Mutating an antibody Fv against a DUF1349 domain-containing protein

The target, from a Bacteroidota DUF1349 domain-containing protein: MESLNPCSIVEGNNSFQLNANANTDFICKYEEYVKDSASFYYQTKKGDFTMLAKLTSMGGNAFDAAFLMVRQDTRKWIKLAVELGVDQSYNVVSVITDPWSDDANGELLDGNCCWLRISRKNNFFGLHYSLDGKKWRFVRAFGMEMNASISVGFGIQSPKGDNCKGIIEEFSLSNQPVDNFRNGN

The starting Fv: VH: EVQLLESGPELVRLGASVKVSCKASGYTFIFVNIYWVKQSHGKSLEWIGYISYSLLLTSYNQKFKGKATLTVDKSSSTAFMHLNSLTSEDSAVYYCARSEYDVETKKTYFYWGQGTSVTVSS VL: DIVMTQAAPSVPVTPGESVSISCRSSKSLDPSDPLSYLYWFLQRPGQSPQLLIYRFSNRGSGVPDRFSGSGSGTAFTLRISKVEAEDVGVYYCMQDNGETVTFGGGTKLDVK

Predicted complex (target, then binder):
């Protein structure tokens, strides 16, 4: 694996534990507001895939998040996160950037942990989450023109804070896209 | 099945260095840690350090910092331990060991090499 | 650093009896922590160690049912029911918390 903006990281037997650097984010809001400073650990993946992991975010500041990411360059990427809201509750948040970020709060989580999945079939992408690692729920599906070989992996951010600890468990990357992006089955 | 083959026995002089290799065969998972362990004759197992295969992150027992250096050559699936400035206290059997986590089966496998005898002579 | 202590350097046992081997940690180990692993290994005479138990209580592949691991906090136990002559050797506990690794001093099982 390679890194963009590396942070403190520990590799366990089935997990990675990250601690975000201060004031770090990936976002392209408008011309004067572009952040490309969050930590991203990745491998190059050619063709179709499904990437998934169990993510736990242990941040205390709004927008602290652990995430999965698919990235071509600074202005072309997908981020799917367990993110702390201003109300101190966690949400599944998706951000699609091409070249401006389109972000959405999705499902409110009972805790700080869920499974996230990003699947690619050609230039079509599906985003899903799961509360048990077995039943997958729809977040978004969309077309996005990306290179055949792109960076895929996980990361951590603390946009307004000094740090955020996160745990990435059971990370997997396969060559098989999800059969039905709409319902996640 | 992973098999670990360590390099053969070493007889080395005081103050010299030695490099022990540990070659893996078989399937490699993303979660792979390579441990190095010292066992002096008649003594217990003592951890030297480990290196992660995916990120090449190292962690050392404080006792062995500056003594041992751990590396991996991914192209040959071989891990190395370099010991410098050898003394009689370094005479021991050195094991490599490898933990692997299979995400699909959710099982951990833990394999040991056959051990490399290092003898430091005056 | 976490110190692992096996207070009994040896334990005698008769084949067919059950035995427990104890291991204590200087700090609490949390089985729910994905970085925290407790292992048990057997080193038979003249051999490399072999895995018995990983992650506190899971048997390694091919390990007989007579081996079981238990415990939490600072106290851990390897139980061997109906000991067989082939179970002779030194038993080590080991903790791995993702940063440091520590072995216990070992407990020799002296099968009579």

The site centers on the target's G12 to N14 loop and the strands on either side, which carry I9 to E11 and S15 to Q17. M1, Y41 and residues from I167 to S172 lie around them. Binder residues are marked VH or VL, all others belong to the target, and numbering is sequential along each chain. Every structure and outcome here is computed, with nothing measured.

Round 1 makes two VH mutations, F to S at position 29 and T to S at position 105. As a result, predicted affinity increases, and the pair becomes the running best. Neither position holds a steady target contact before or after, although VH I30 gains packing against F16. The benefit may be indirect, and neither mutation can be credited alone.

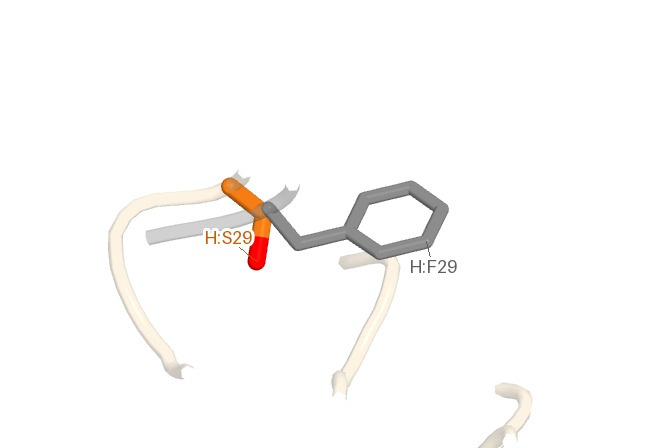
VH F to S at position 29, with no target residue near enough to draw; close-ups show old side chains in gray, new ones in orange and target residues in blue. The close-ups each come from a single predicted structure, whose polar contacts are dashed; the description keeps to bonds found in a majority of the models.

In round 2, for G to A at VL position 98, predicted binding is higher, and the alanine is kept. Glycine grazes V10 and E11, alanine also brushes G12, and VL E99 loses its packing on V10. These contacts hardly explain the gain, but alanine may stiffen CDR-L3.

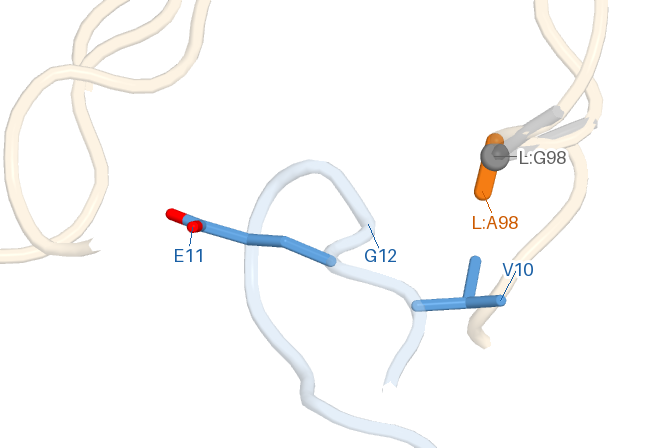
VL G to A at position 98, beside V10, E11 and G12.

Round 3 tries S to K at VH position 99, and the mutant looks like a step backward in the prediction. Serine only skims N13, whereas lysine packs against it and hydrogen-bonds to both its side chain and backbone. VH L55, however, loses Y41. A long, charged residue may fit poorly here despite its new bonds, and serine stays.

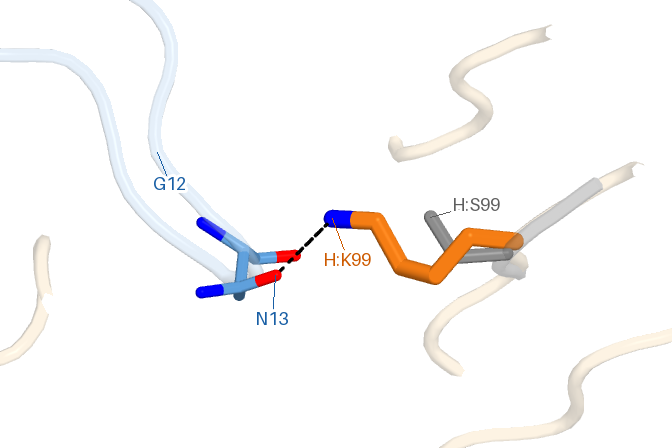
VH S to K at position 99, beside G12 and N13.

In round 4, the variant with K to R at VH position 107 is predicted to bind about as well as the running best. Both residues are positive and neither makes steady contact with the target. Lysine is retained.

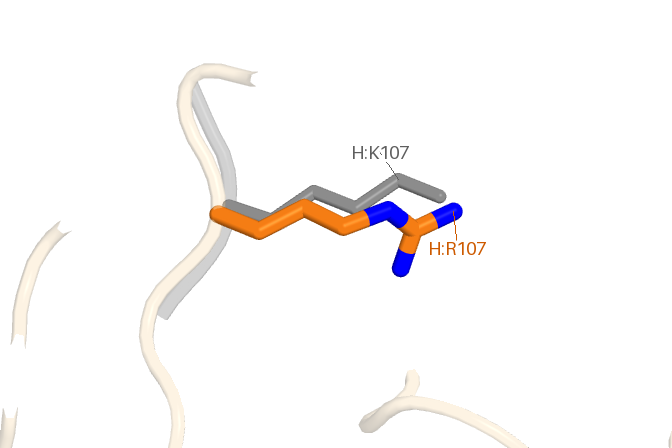
VH K to R at position 107, with no target residue near enough to draw.

Round 5 changes F to Q at VH position 31, and predicted affinity falls sharply. The CDR-H1 phenylalanine lies against N13, N14, S15, F16 and F171. Glutamine keeps N14 and F16 and hydrogen-bonds to the S15 backbone, but gives up N13 and F171, while VH I30 loses F16. A polar bond seems a poor substitute for a broad aromatic face, so the mutation is dropped.

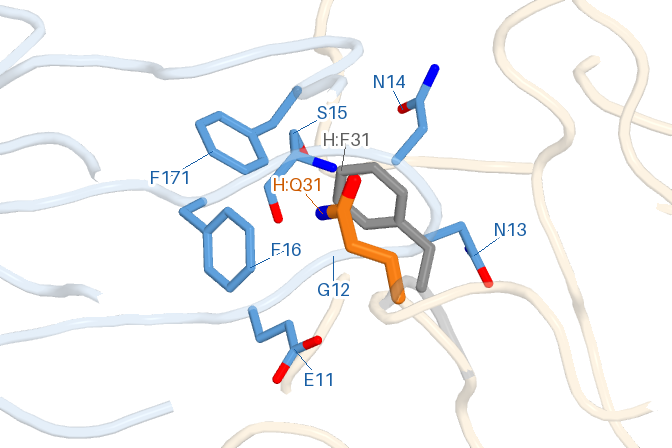
VH F to Q at position 31, with E11 through F16 and F171.

For I to S at VH position 30, in round 6, modelled binding is lower. Isoleucine packs against F16 and F171, while serine merely grazes E11 and F171. Those two rings probably need a nonpolar partner large enough to reach them. Isoleucine stays.

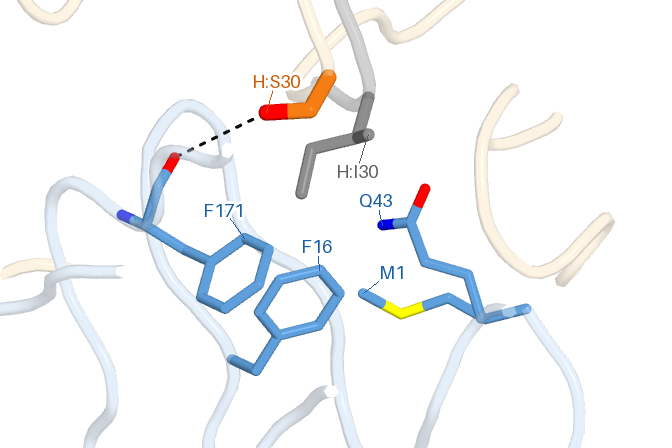
VH I to S at position 30, with M1, F16, Q43 and F171.

Round 7 combines Y to F at VH position 101 with V to W at VH position 103, and the model sees a setback. Phenylalanine still packs on N14 and E170 but lacks the hydroxyl that bonds to E170. Tryptophan keeps valine's contact with S172 and trades E170 for L52 and W115. Both loosen the hold of CDR-H3 on E170, so either could be responsible, and neither is kept.

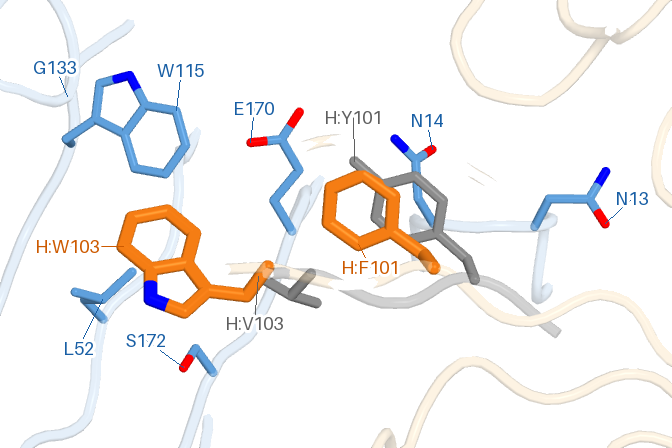
VH Y to F at position 101 and V to W at position 103, with target residues including N14, L52, W115, E170 and S172.

In round 8, the variant with S to D at VH position 99 is predicted to bind far worse. Aspartate packs against N13 and hydrogen-bonds to it, yet VH F31 loses S15 and VH L57 loses I9. Both charges now fare poorly here, which suggests that the spot suits a small, neutral residue. Serine remains.

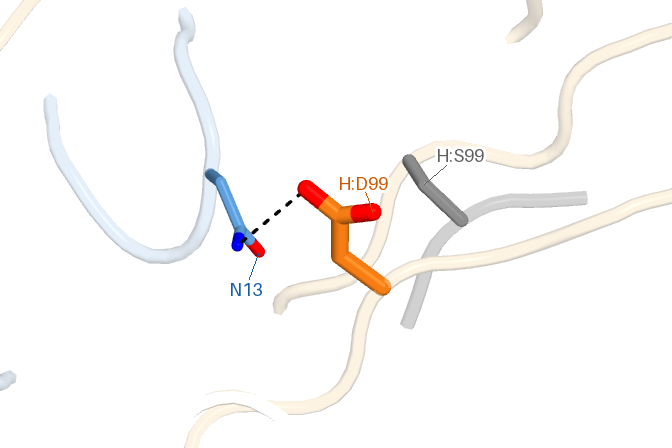
VH S to D at position 99, beside N13.

Round 9 makes P to S at VL position 34, and expected affinity drops steeply. Proline packs against I167 and E169, and its backbone hydrogen-bonds to S15. The serine variant has no reliable pose, so its contacts cannot be read. The ring plausibly both supplies packing and shapes CDR-L1, and it stays.

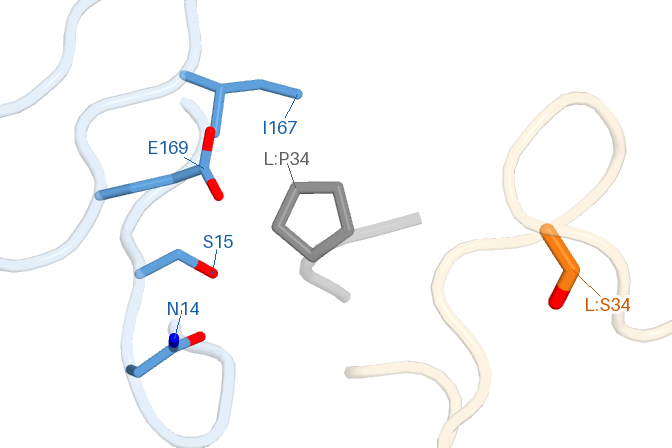
VL P to S at position 34, laid onto the earlier pose, with N14, S15, I167 and E169.

Round 10 pairs L to V at VL position 35 with A to V at VL position 98, and computed binding is lower. Leucine packs on Q17, which the shorter valine only brushes. Valine at 98 packs against V10 and E11 more fully than alanine does, but VL P34 loses its S15 bond and its E169 contact. Either mutation could be unsettling CDR-L1, and both are discarded.

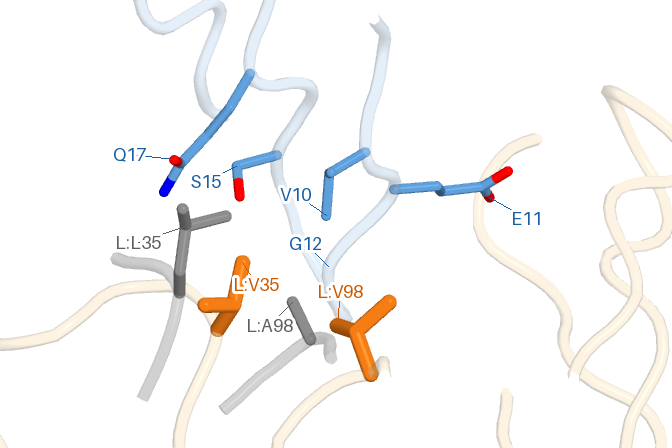
VL L to V at position 35 and A to V at position 98, with V10, E11, G12, S15 and Q17.

Round 11 tries L to W at VL position 35, which looks like a large step backward in the prediction. The model cannot place this variant with confidence. Tryptophan may be too bulky for the space where leucine meets Q17, and leucine is retained.

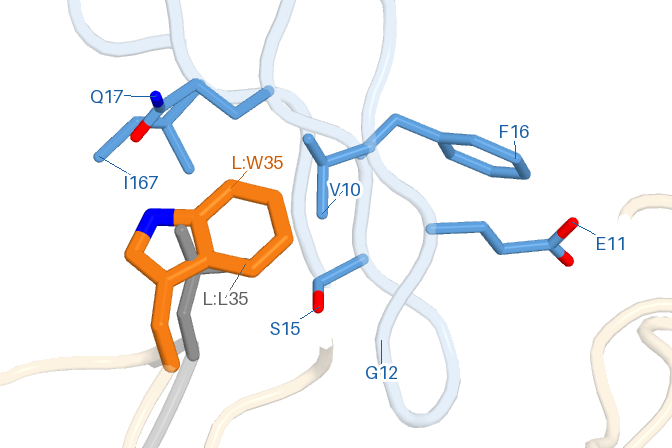
VL L to W at position 35, with V10 to G12, S15 to Q17 and I167.

In round 12, the variant with N to K at VH position 33 is predicted to bind better, and it becomes the running best. Asparagine makes only glancing contact with E11, G12 and N13. Lysine hydrogen-bonds to the E11 backbone and packs on G12, while VH S54 gains packing on M1 and VH S99 a bond to N13. Its longer reach probably helps seat the target loop.

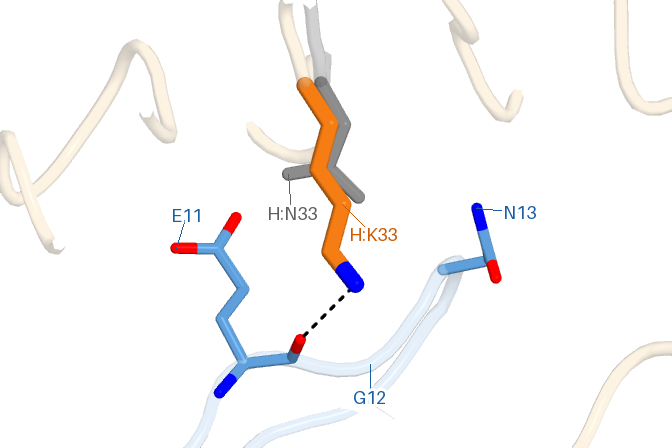
VH N to K at position 33, beside E11, G12 and N13.

Round 13 combines L to I at VH position 55 with L to P at VL position 35, and predicted affinity decreases greatly. Isoleucine keeps F16 and gains I9, but loses leucine's contacts with M1 and Y41. Proline only skims S15 and Q17. Packing also disappears at VH K33, S54 and L57. The two mutations cannot be judged separately, and both leucines stay.

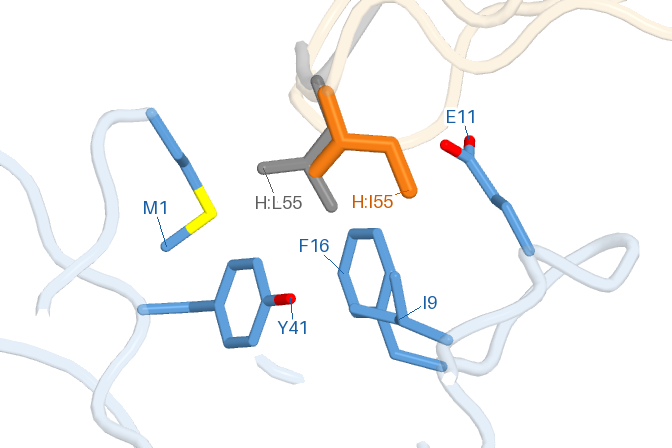
VH L to I at position 55, with M1, I9, E11, F16 and Y41.

For F to S at VH position 31, in round 14, modelled binding is much lower. The ring covers N13 through F16, E170 and F171, whereas serine just grazes E11, N13 and N14. VH K33 and S54 lose packing too. As with glutamine, a polar residue apparently cannot fill this space, so phenylalanine remains.

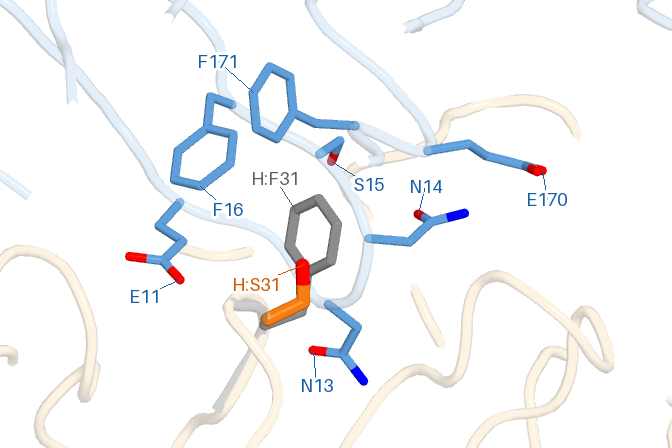
VH F to S at position 31, with E11, N13 through F16, E170 and F171.

Round 15 tries Y to N at VL position 37, and the prediction looks like a wash. Tyrosine packs on N13 and asparagine hardly reaches it, suggesting that this contact contributes little. The running best is unchanged.

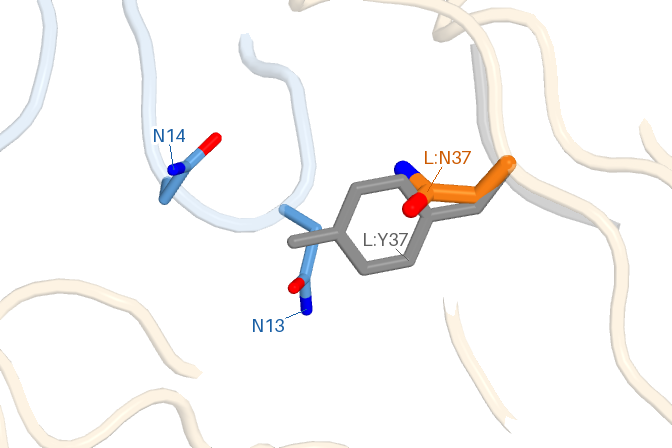
VL Y to N at position 37, beside N13 and N14.

The best design overall comes from round 12 and carries VH S29, K33 and S105 with VL A98. It is predicted to bind far better than the start, with a confidently modelled interface.

Its sequence: VH: EVQLLESGPELVRLGASVKVSCKASGYTSIFVKIYWVKQSHGKSLEWIGYISYSLLLTSYNQKFKGKATLTVDKSSSTAFMHLNSLTSEDSAVYYCARSEYDVESKKTYFYWGQGTSVTVSS VL: DIVMTQAAPSVPVTPGESVSISCRSSKSLDPSDPLSYLYWFLQRPGQSPQLLIYRFSNRGSGVPDRFSGSGSGTAFTLRISKVEAEDVGVYYCMQDNAETVTFGGGTKLDVK

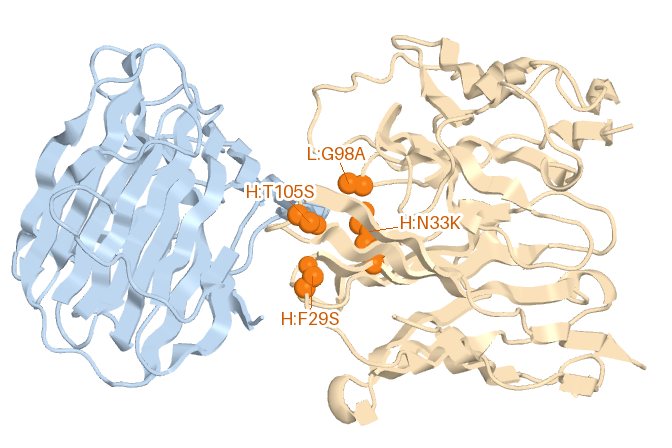
The final complex, with the target pale blue, the binder pale orange and side chains that differ from the start as orange spheres.

The predictions favor an aromatic ring at VH 31 and a hydrophobic neighbor at VH 30, together covering F16 and F171. They also favor lysine at VH 33 reaching the E11 backbone, a small neutral residue at VH 99 beside N13, proline at VL 34 against I167 and E169, leucine at VL 35 against Q17, and alanine over glycine at VL 98. VH L55 on M1, F16 and Y41, and VH Y101 and V103 on E170, seem worth keeping, though they are tested only in paired mutations. VH 107 and VL 37 tolerate the substitutions tried. The predictions argue against polar residues at VH 30 and 31, charge at VH 99, serine at VL 34 and tryptophan at VL 35.